# Designing a nanobody against a biotin/lipoyl-binding protein

Our target is a bacterial biotin/lipoyl-binding protein, or perhaps one domain of it. Proteins of this family carry their cofactor on a lysine side chain.

Target sequence: MPGFIRKVLVVNGQTVKKGDRLAVLEAMKMEHALTAPFDGIVKQVFFKEGDRVGQDEIIVKLEAEAKKTT

The site we care about brings together strand residues, among them L25, L34, K43 and the run from I59 to A64, and loop residues at M1 and P2, P37 and F38, and G54 to I58. So it mixes greasy surface (L25, L34, F38, I58, L62) with charge: acidic D56, E57 and E63, basic K43 and K61.

The binder is a nanobody, a single antibody domain that usually grips through three loops, CDR1, CDR2 and CDR3. I number it straight along the chain, not by an antibody scheme.

Starting binder sequence: EVQLVESGGGLVQAGDSLRLSCTASGRISSGADMAWFRQAPGKEREFVSVINWLSRSTDYADSVRGRFSISADSAKNTVYLQMNSLKPEDTAVYYCAVREFVLGLNTNAEKLFEHWGQGTQVTVSS

Backbone model:
Amino acid sequence: MPGFIRKVLVVNGQTVKKGDRLAVLEAMKMEHALTAPFDGIVKQVFFKEGDRVGQDEIIVKLEAEAKKTT
Amino acid sequence: EVQLVESGGGLVQAGDSLRLSCTASGRISSGADMAWFRQAPGKEREFVSVINWLSRSTDYADSVRGRFSISADSAKNTVYLQMNSLKPEDTAVYYCAVREFVLGLNTNAEKLFEHWGQGTQVTVSS
Repeated sequence: MPGFIRKVLVVNGQTVKKGDRLAVLEAMKMEHALTAPFDGIVKQVFFKEGDRVGQDEIIVKLEAEAKKTT
Repeated sequence: EVQLVESGGGLVQAGDSLRLSCTASGRISSGADMAWFRQAPGKEREFVSVINWLSRSTDYADSVRGRFSISADSAKNTVYLQMNSLKPEDTAVYYCAVREFVLGLNTNAEKLFEHWGQGTQVTVSS
């Protein structure tokens, strides 16, 4: 189902941790927080606040932080 | 320069099980999604299942949920699709696909996947 962007909480290139909120969208009369499922870097944010988004559209692309072990 | 090679297809009878393999070579992001799609004769290619390489989170098309199981072996860079209780309507060419991790409302659409294997034929006879 289509929805739209309530908030965008990150920018391209931003480092994020697992659980960080990246965006908030409204779909089906509910707000949904899109959160990082792993530590990584925001590769691209494709929409801005107020934009309508379709169900087949990418909102945020993440790159995993592959080798942050000591 | 990711390459995906499917294997394990074949001819089986209804009710049988079959396991497909997809081996990846080249560089894949550790957070990538790996998926199976299938295309029956005369139909559009459709989503079957997806697994996230890092989190191991999975999803399935409703038509296969409960019968198919996706898994990954990171030591072998291989994703498997275990297909149980096969039906004639499962007959198709099965494709492996990969993309970088994305967040969205529905991320299982074919157009969102960047690299594809050549496909392996699965035929289920009655």

Every structure and every effect on binding here is computed from models; none has been tested at the bench.

The starting design has no placement on the target that the model trusts, so at first we can discuss side chains but not contacts. Each mutant is compared with the current lead, which is the best design so far.

## S30Y, V102Y, G104L and A109Y

We begin with four changes at once: S30Y in CDR1, and V102Y, G104L and A109Y in CDR3. The old residues are small or modest in size, and we have no reliable contacts for any of them. Together, the changes are predicted to weaken binding, so the start remains the current lead. The mutant has no trustworthy placement either. Three added tyrosines and a leucine bring a lot of bulk, which may crowd the loops, but nothing here separates the four.

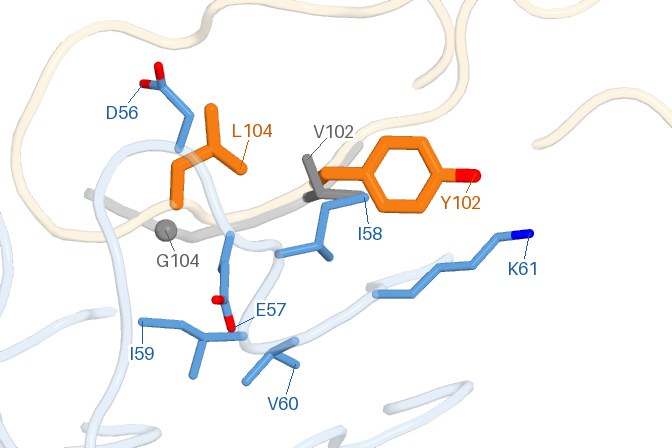
Close-up of V102Y and G104L near target residues D56, I58 and K61, with the old side chains gray, the new ones orange and the target's residues blue. Dashes in these pictures mark polar contacts in a single prediction; the text follows the consensus of the predictions, so the two can differ.

## G31F

Now a single change in CDR1. G31 has no side chain, and its contacts in the current lead are unknown. Phenylalanine puts a large aromatic ring there. The mutant is expected to hurt binding, and the start stays in place. With no dependable pose before or after, the contacts can't tell us why.

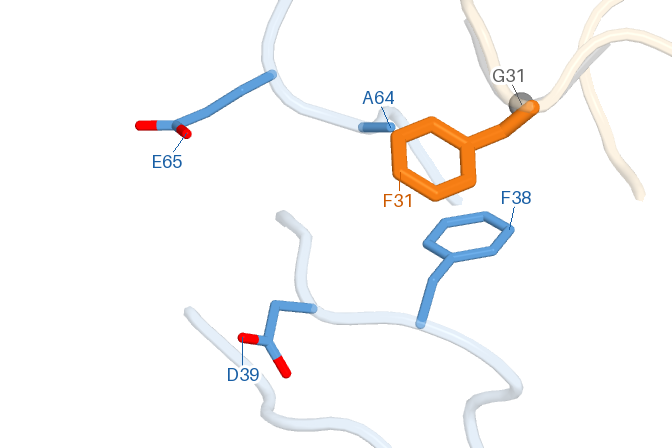
Close-up of G31F, with target residues F38, D39, A64 and E65 drawn.

## N52F

We move to CDR2, where N52F swaps a polar side chain for an aromatic one. Again, we don't know what N52 touches in the current lead. This change is predicted to destabilize the complex, and it is not kept. An aromatic ring might seem a natural partner for the target's F38, but the model gives no confident contact to support that idea.

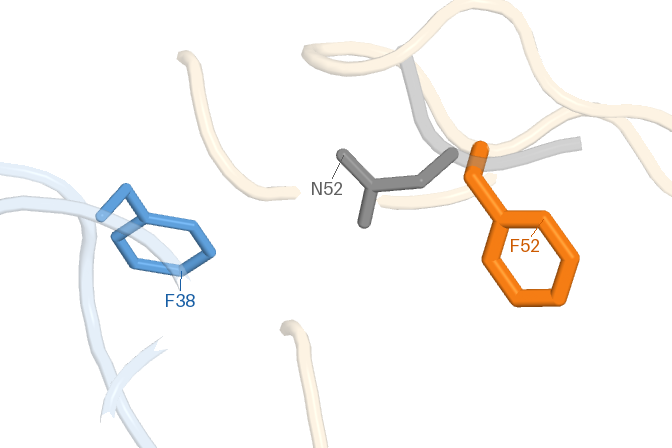
Close-up of N52F beside target residue F38.

## L103M and T107I

Back to CDR3, with two changes: L103M, one greasy side chain for another, and T107I, which trades a hydroxyl for a larger apolar group. Neither old residue has a known contact. The pair is predicted to strengthen binding, and both changes are carried forward.

The new lead also has a pose we can read. M103 lies against the target's L34 and T35, while its backbone hydrogen-bonds with the backbone of I59 and V60. I107 only grazes D56 and E57. Methionine's flexible, apolar side chain plausibly suits the surface at L34, though the two changes arrive together and can't be ranked.

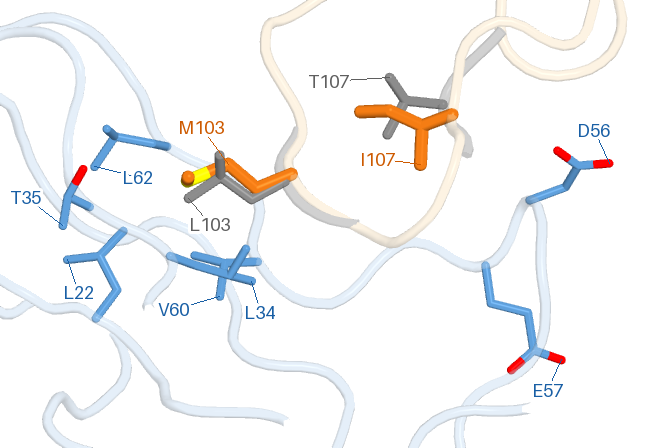
Close-up of L103M and T107I, with target residues L34, T35, D56, E57 and V60 among those drawn.

## E100L and A109D

Both changes are in CDR3. In the current lead, E100 forms a salt bridge with the target's K43, and A109 sits against the target's D56. E100L removes a negative charge; A109D adds one. This mutant is predicted to weaken binding by a large margin, and the lead is unchanged. Its own contacts can't be trusted. Charge offers a likely reason: one change gives up the partner of K43, and the other sets an acid beside an acid. Which matters more, we can't say.

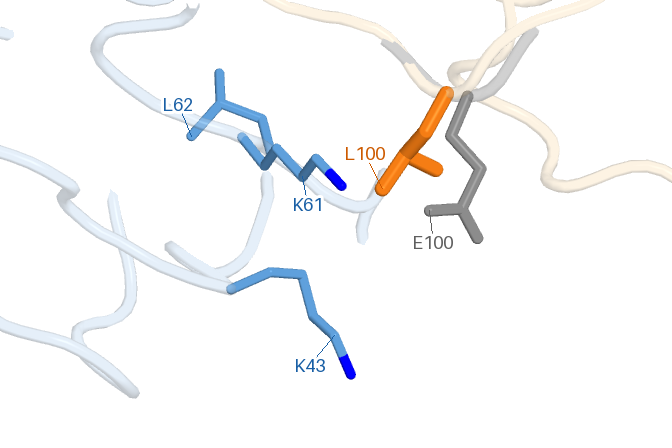
Close-up of E100L, with target residues K43, K61 and L62 drawn.

## G31A, N52K, L54S and L105H

Here four changes span all three loops. In the current lead, G31 lightly touches the target's F38 and A64, and N52 lightly touches F38. L54 makes a fuller contact with F38. L105 rests on the target's L25, and its backbone hydrogen-bonds with that of D56. The combination is expected to hurt badly and is dropped. No reliable contacts remain to compare. Replacing greasy L54 with small, polar serine may cost contact with F38, but the other three changes share the blame.

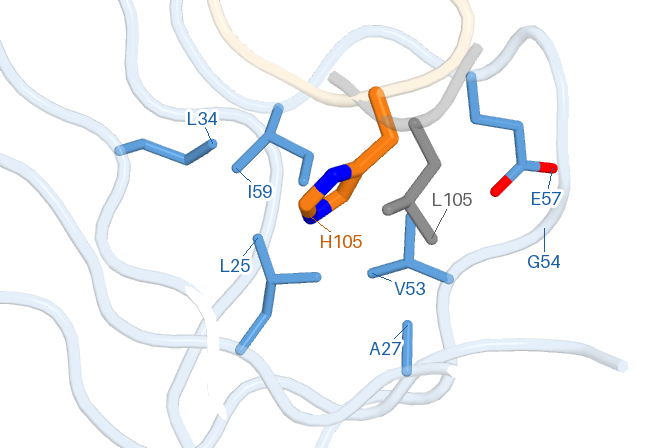
Close-up of L105H laid onto the earlier design's pose, with target residues including L25, L34, G54 and E57.

## W53R

A single change in CDR2. W53 has no lasting contact with the target in the current lead. Arginine replaces a large aromatic group with a long, positively charged one. The change is predicted to stabilize the complex, so R53 is carried forward. Yet R53 has no lasting contact with the target either, and the contacts leave the gain unexplained.

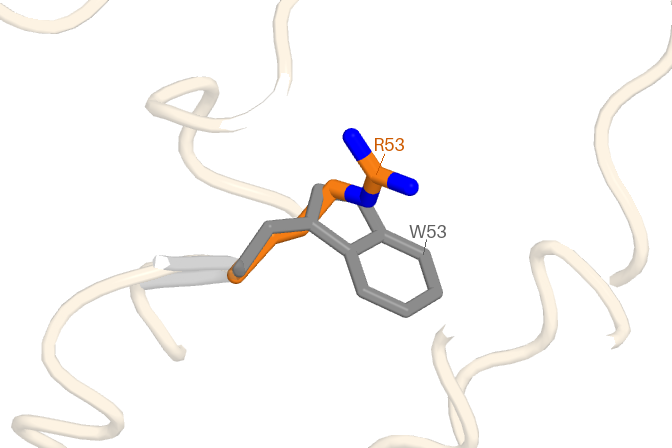
Close-up of W53R, where no target residue is close enough to be drawn.

## V102S and A109G

Two CDR3 side chains shrink. V102 touches the target's I58 and K61, and A109 lies against D56. Together, V102S and A109G are predicted to destabilize the complex severely, and neither is kept. Both trim contact surface, which may contribute, but the mutant's pose is unreliable and the pair tells us nothing about either change alone.

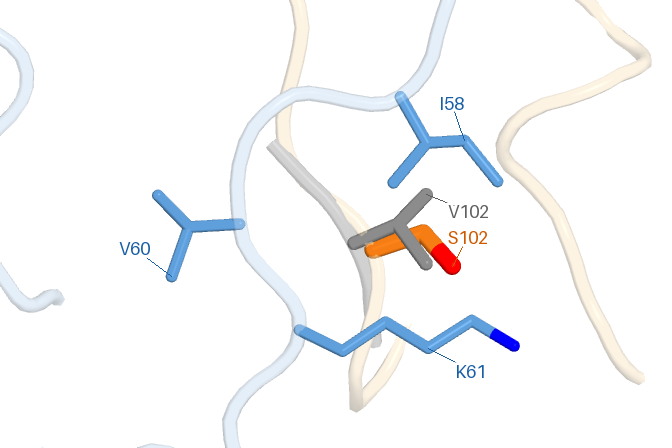
Close-up of V102S, with target residues I58, V60 and K61 drawn.

## L105R, N108Y, A109G and L112N

Four CDR3 changes now. L105 rests on the target's L25 and pairs through its backbone with D56. N108 has no steady contact, A109 touches D56, and L112 touches D56 and I58. As a group, the changes are expected to help, and all four are carried forward.

The side chain of R105 hydrogen-bonds to the backbone of the target's M1 and lies along L25, G54 and Q55, while its backbone bond with D56 survives. Y108 and G109 each use their own backbone to hydrogen-bond with D56. N112 hydrogen-bonds to D56 and still touches I58. Elsewhere, N106 gains a hydrogen bond to Q55, I107 settles against D56 and E57, and K111 loses its contact with D56. More polar groups facing a polar, acidic loop is a reasonable explanation, though it belongs to the group.

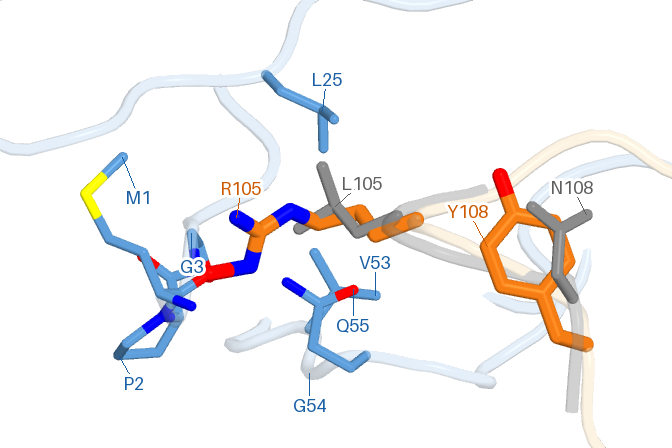
Close-up of L105R and N108Y, with target residues M1, L25, V53, G54 and Q55 among those drawn.

## S29Y and G31S

Both changes are in CDR1. S29 barely reaches the target's A64, and G31 lightly touches F38 and A64. This mutant is predicted to leave binding essentially unchanged, and the lead stands. Contacts do increase: Y29 meets E63, while S31 meets F38 and A64, its side chain hydrogen-bonding to the backbone of A64. Apparently, these extra contacts at the edge add little.

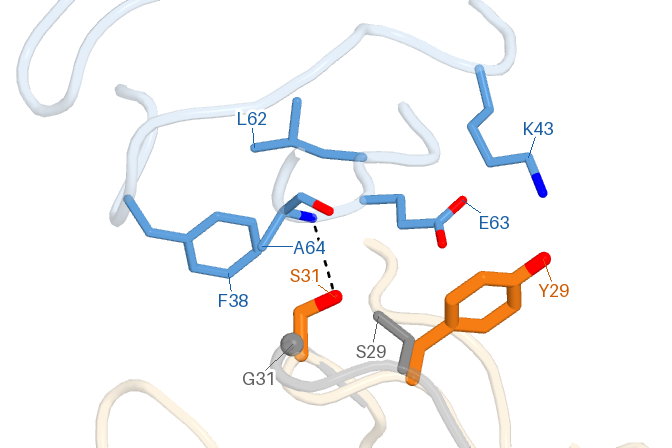
Close-up of G31S and S29Y, with target residues F38, K43, L62, E63 and A64 drawn.

## M103L, N106R, G109S and N112L

In the current lead, M103 covers the target's L34 and T35. N106 hydrogen-bonds to Q55 and pairs through its backbone with D56. G109 bonds to D56 through its backbone, and N112 bonds to D56 and touches I58. Changing all four is predicted to weaken binding greatly, so none is kept.

L103 now touches L34 and V60, with its backbone bonds to I59 and V60 intact. R106 still meets Q55 but loses both kinds of hydrogen bond. S109 keeps its backbone bond to D56, and L112 keeps only nonbonded contact with D56 and I58. The shared loss of polar links near Q55 and D56 probably matters, without clearing M103L.

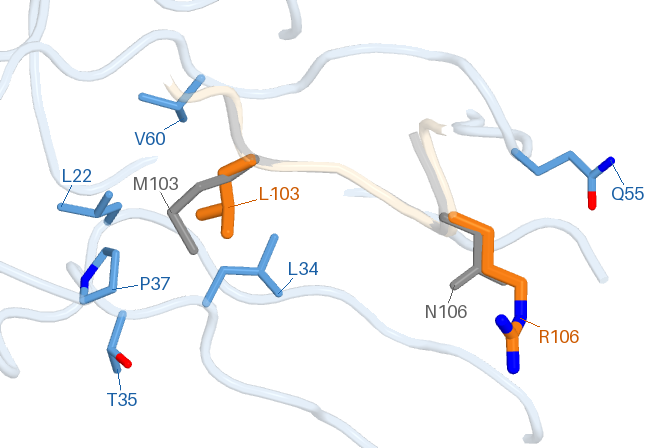
Close-up of M103L and N106R, with target residues L34, T35, Q55 and V60 among those drawn.

## L54R and F101I

One change is in CDR2, the other in CDR3. L54 touches the target's F38. F101 nestles among P37, F38 and L62, with a backbone-to-backbone hydrogen bond to L62. The mutant is expected to hurt strongly, and the lead holds. The new contacts are unreliable. A charge at 54 and a lost aromatic ring at 101 both look unfavorable beside this greasy patch, but they are tested together.

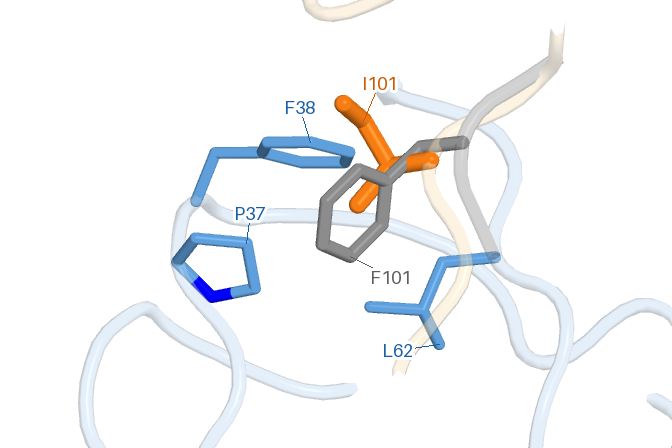
Close-up of F101I, with target residues P37, F38 and L62 drawn.

## S29L

We return to CDR1 for one change. S29 makes only a faint contact with the target's A64. S29L is predicted to neither strengthen nor weaken binding noticeably, so the lead keeps its serine. L29 has no steady contact. Position 29 seems too marginal for an added greasy group to matter.

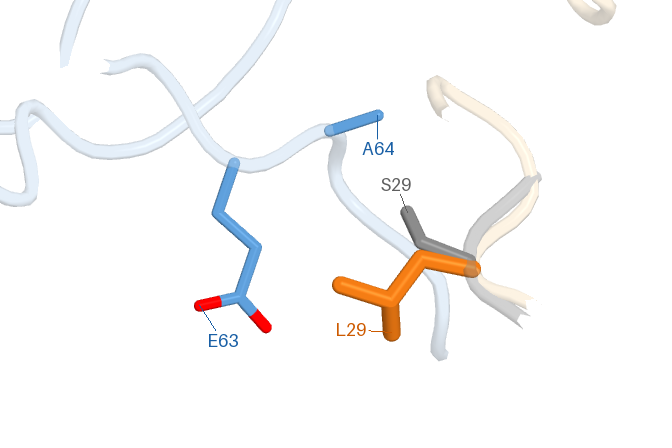
Close-up of S29L, with target residues E63 and A64 drawn.

## F101Y, R105L, N106R and I107G

Four CDR3 changes hit the heart of the interface. F101 sits among the target's P37, F38 and L62. R105 bonds to the backbone of M1 and lies over L25, G54 and Q55. N106 bonds to Q55, and I107 covers D56, E57 and I58. Together, the changes are predicted to destabilize the complex by a wide margin, and all are dropped. The pose is no longer dependable. Losing the R105 side chain's polar reach and the bulk of I107 may both contribute; the extra hydroxyl of Y101 can't be judged separately.

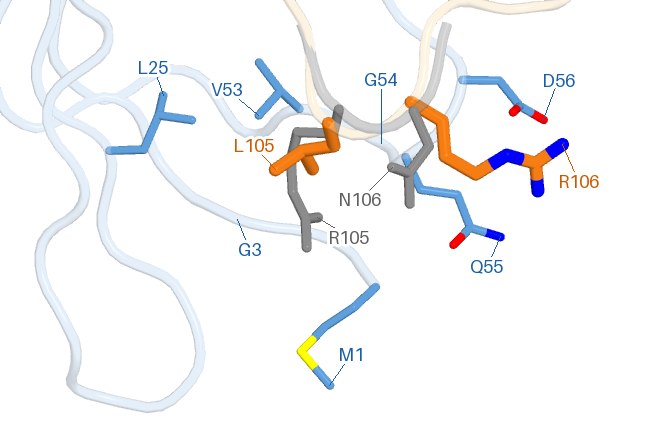
Close-up of R105L and N106R, with target residues M1, L25, Q55 and D56 among those drawn.

## F101R

This time, F101 changes alone, from an aromatic ring among the target's P37, F38 and L62 to a charged arginine. The change is predicted to weaken binding heavily, and F101 stays. R101 still touches F38 and keeps the backbone bond to L62. However, M103 shifts from L34 and T35 to P37 and L62, and N106 loses its hydrogen bond to Q55. A positive charge is likely a poor fit for this apolar patch.

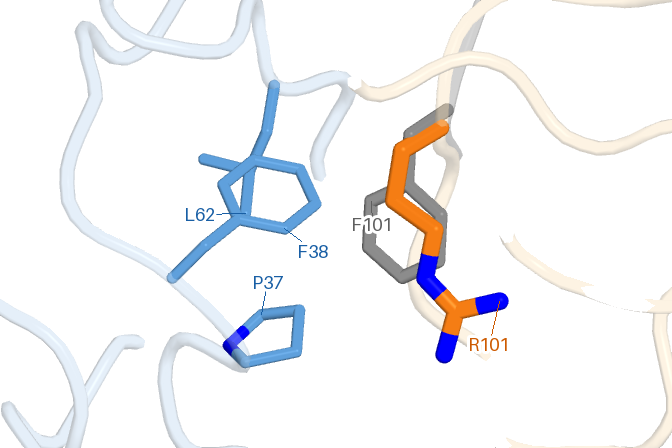
Close-up of F101R, with target residues P37, F38 and L62 drawn.

## G31I and V102D

In the current lead, G31 lightly touches the target's F38 and A64, and V102 touches I58 and K61. G31I adds bulk, and V102D adds negative charge. The pair is expected to hurt substantially, and neither is kept. The contacts are too uncertain to explain it: D102 could in principle attract K61, so charge alone gives no simple answer.

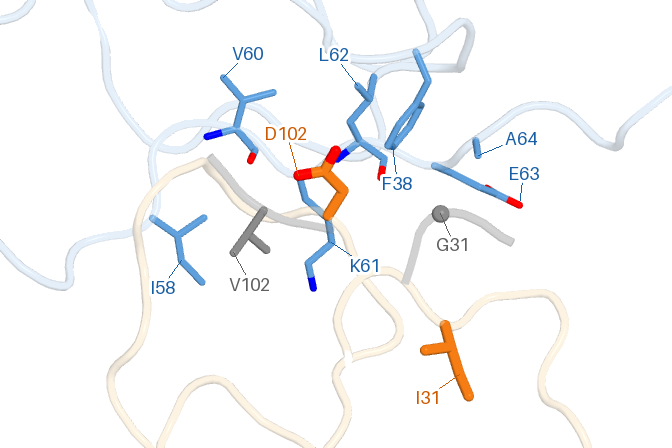
Close-up of V102D and G31I laid onto the earlier design's pose, with target residues F38, I58, K61 and A64 among those drawn.

## V102S and Y108N

V102S returns in new company. V102 touches the target's I58 and K61; Y108 bonds to D56 through its backbone. With Y108N alongside, the mutant is predicted to strengthen binding, and both changes are carried forward.

S102 keeps I58 but releases K61, and N108 only skims D56. Elsewhere, E114 forms a salt bridge with K61, K111 regains D56, and R105 adds a backbone-to-backbone hydrogen bond with E57. The new opposite-charge pairing may help outweigh the lost contacts, but the two changes aren't separated.

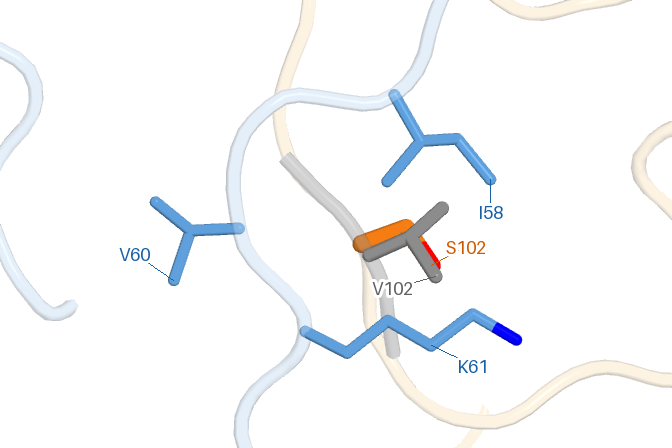
Close-up of V102S, with target residues I58, V60 and K61 drawn.

## The final design

This last mutant is the overall best, with a large predicted improvement over the start. It carries W53R, V102S, L103M, L105R, T107I, A109G and L112N; position 108 is back to asparagine. The model has moderate confidence in its interface.

Final binder sequence: EVQLVESGGGLVQAGDSLRLSCTASGRISSGADMAWFRQAPGKEREFVSVINRLSRSTDYADSVRGRFSISADSAKNTVYLQMNSLKPEDTAVYYCAVREFSMGRNINGEKNFEHWGQGTQVTVSS

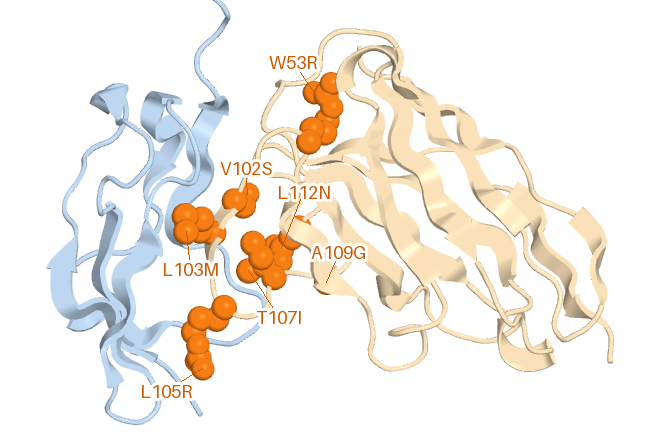
The whole final complex, with the target pale blue, the binder pale orange and the side chains that differ from the start shown as orange spheres.

## What this target wants from a binder

The predictions favor a CDR3-led interface. At 101, they favor an aromatic side chain against the target's P37, F38 and L62. Arginine fails there alone; isoleucine and tyrosine fail only in groups. Apolar L54 supports the same patch, and M103 suits L34 and T35, though their replacements were never isolated.

Around the target's acidic loop, the favored set is R105, N106, I107, a small residue at 109 and N112. R105 reaches the backbone of M1 and V53, while I107 covers D56, E57 and I58. Keep E100 for K43, despite nearby E63, and E114 for K61.

Context matters: S102 appears in both a losing and a winning pair, and G109 does too. Position 29 looks tolerant, while large apolar groups at 31 are disfavored, with phenylalanine tested alone only on the start. R53 is favored for reasons the contacts don't show.

Above all, avoid charge at 101, and be wary of stripping polar partners from D56 or placing another acid beside it.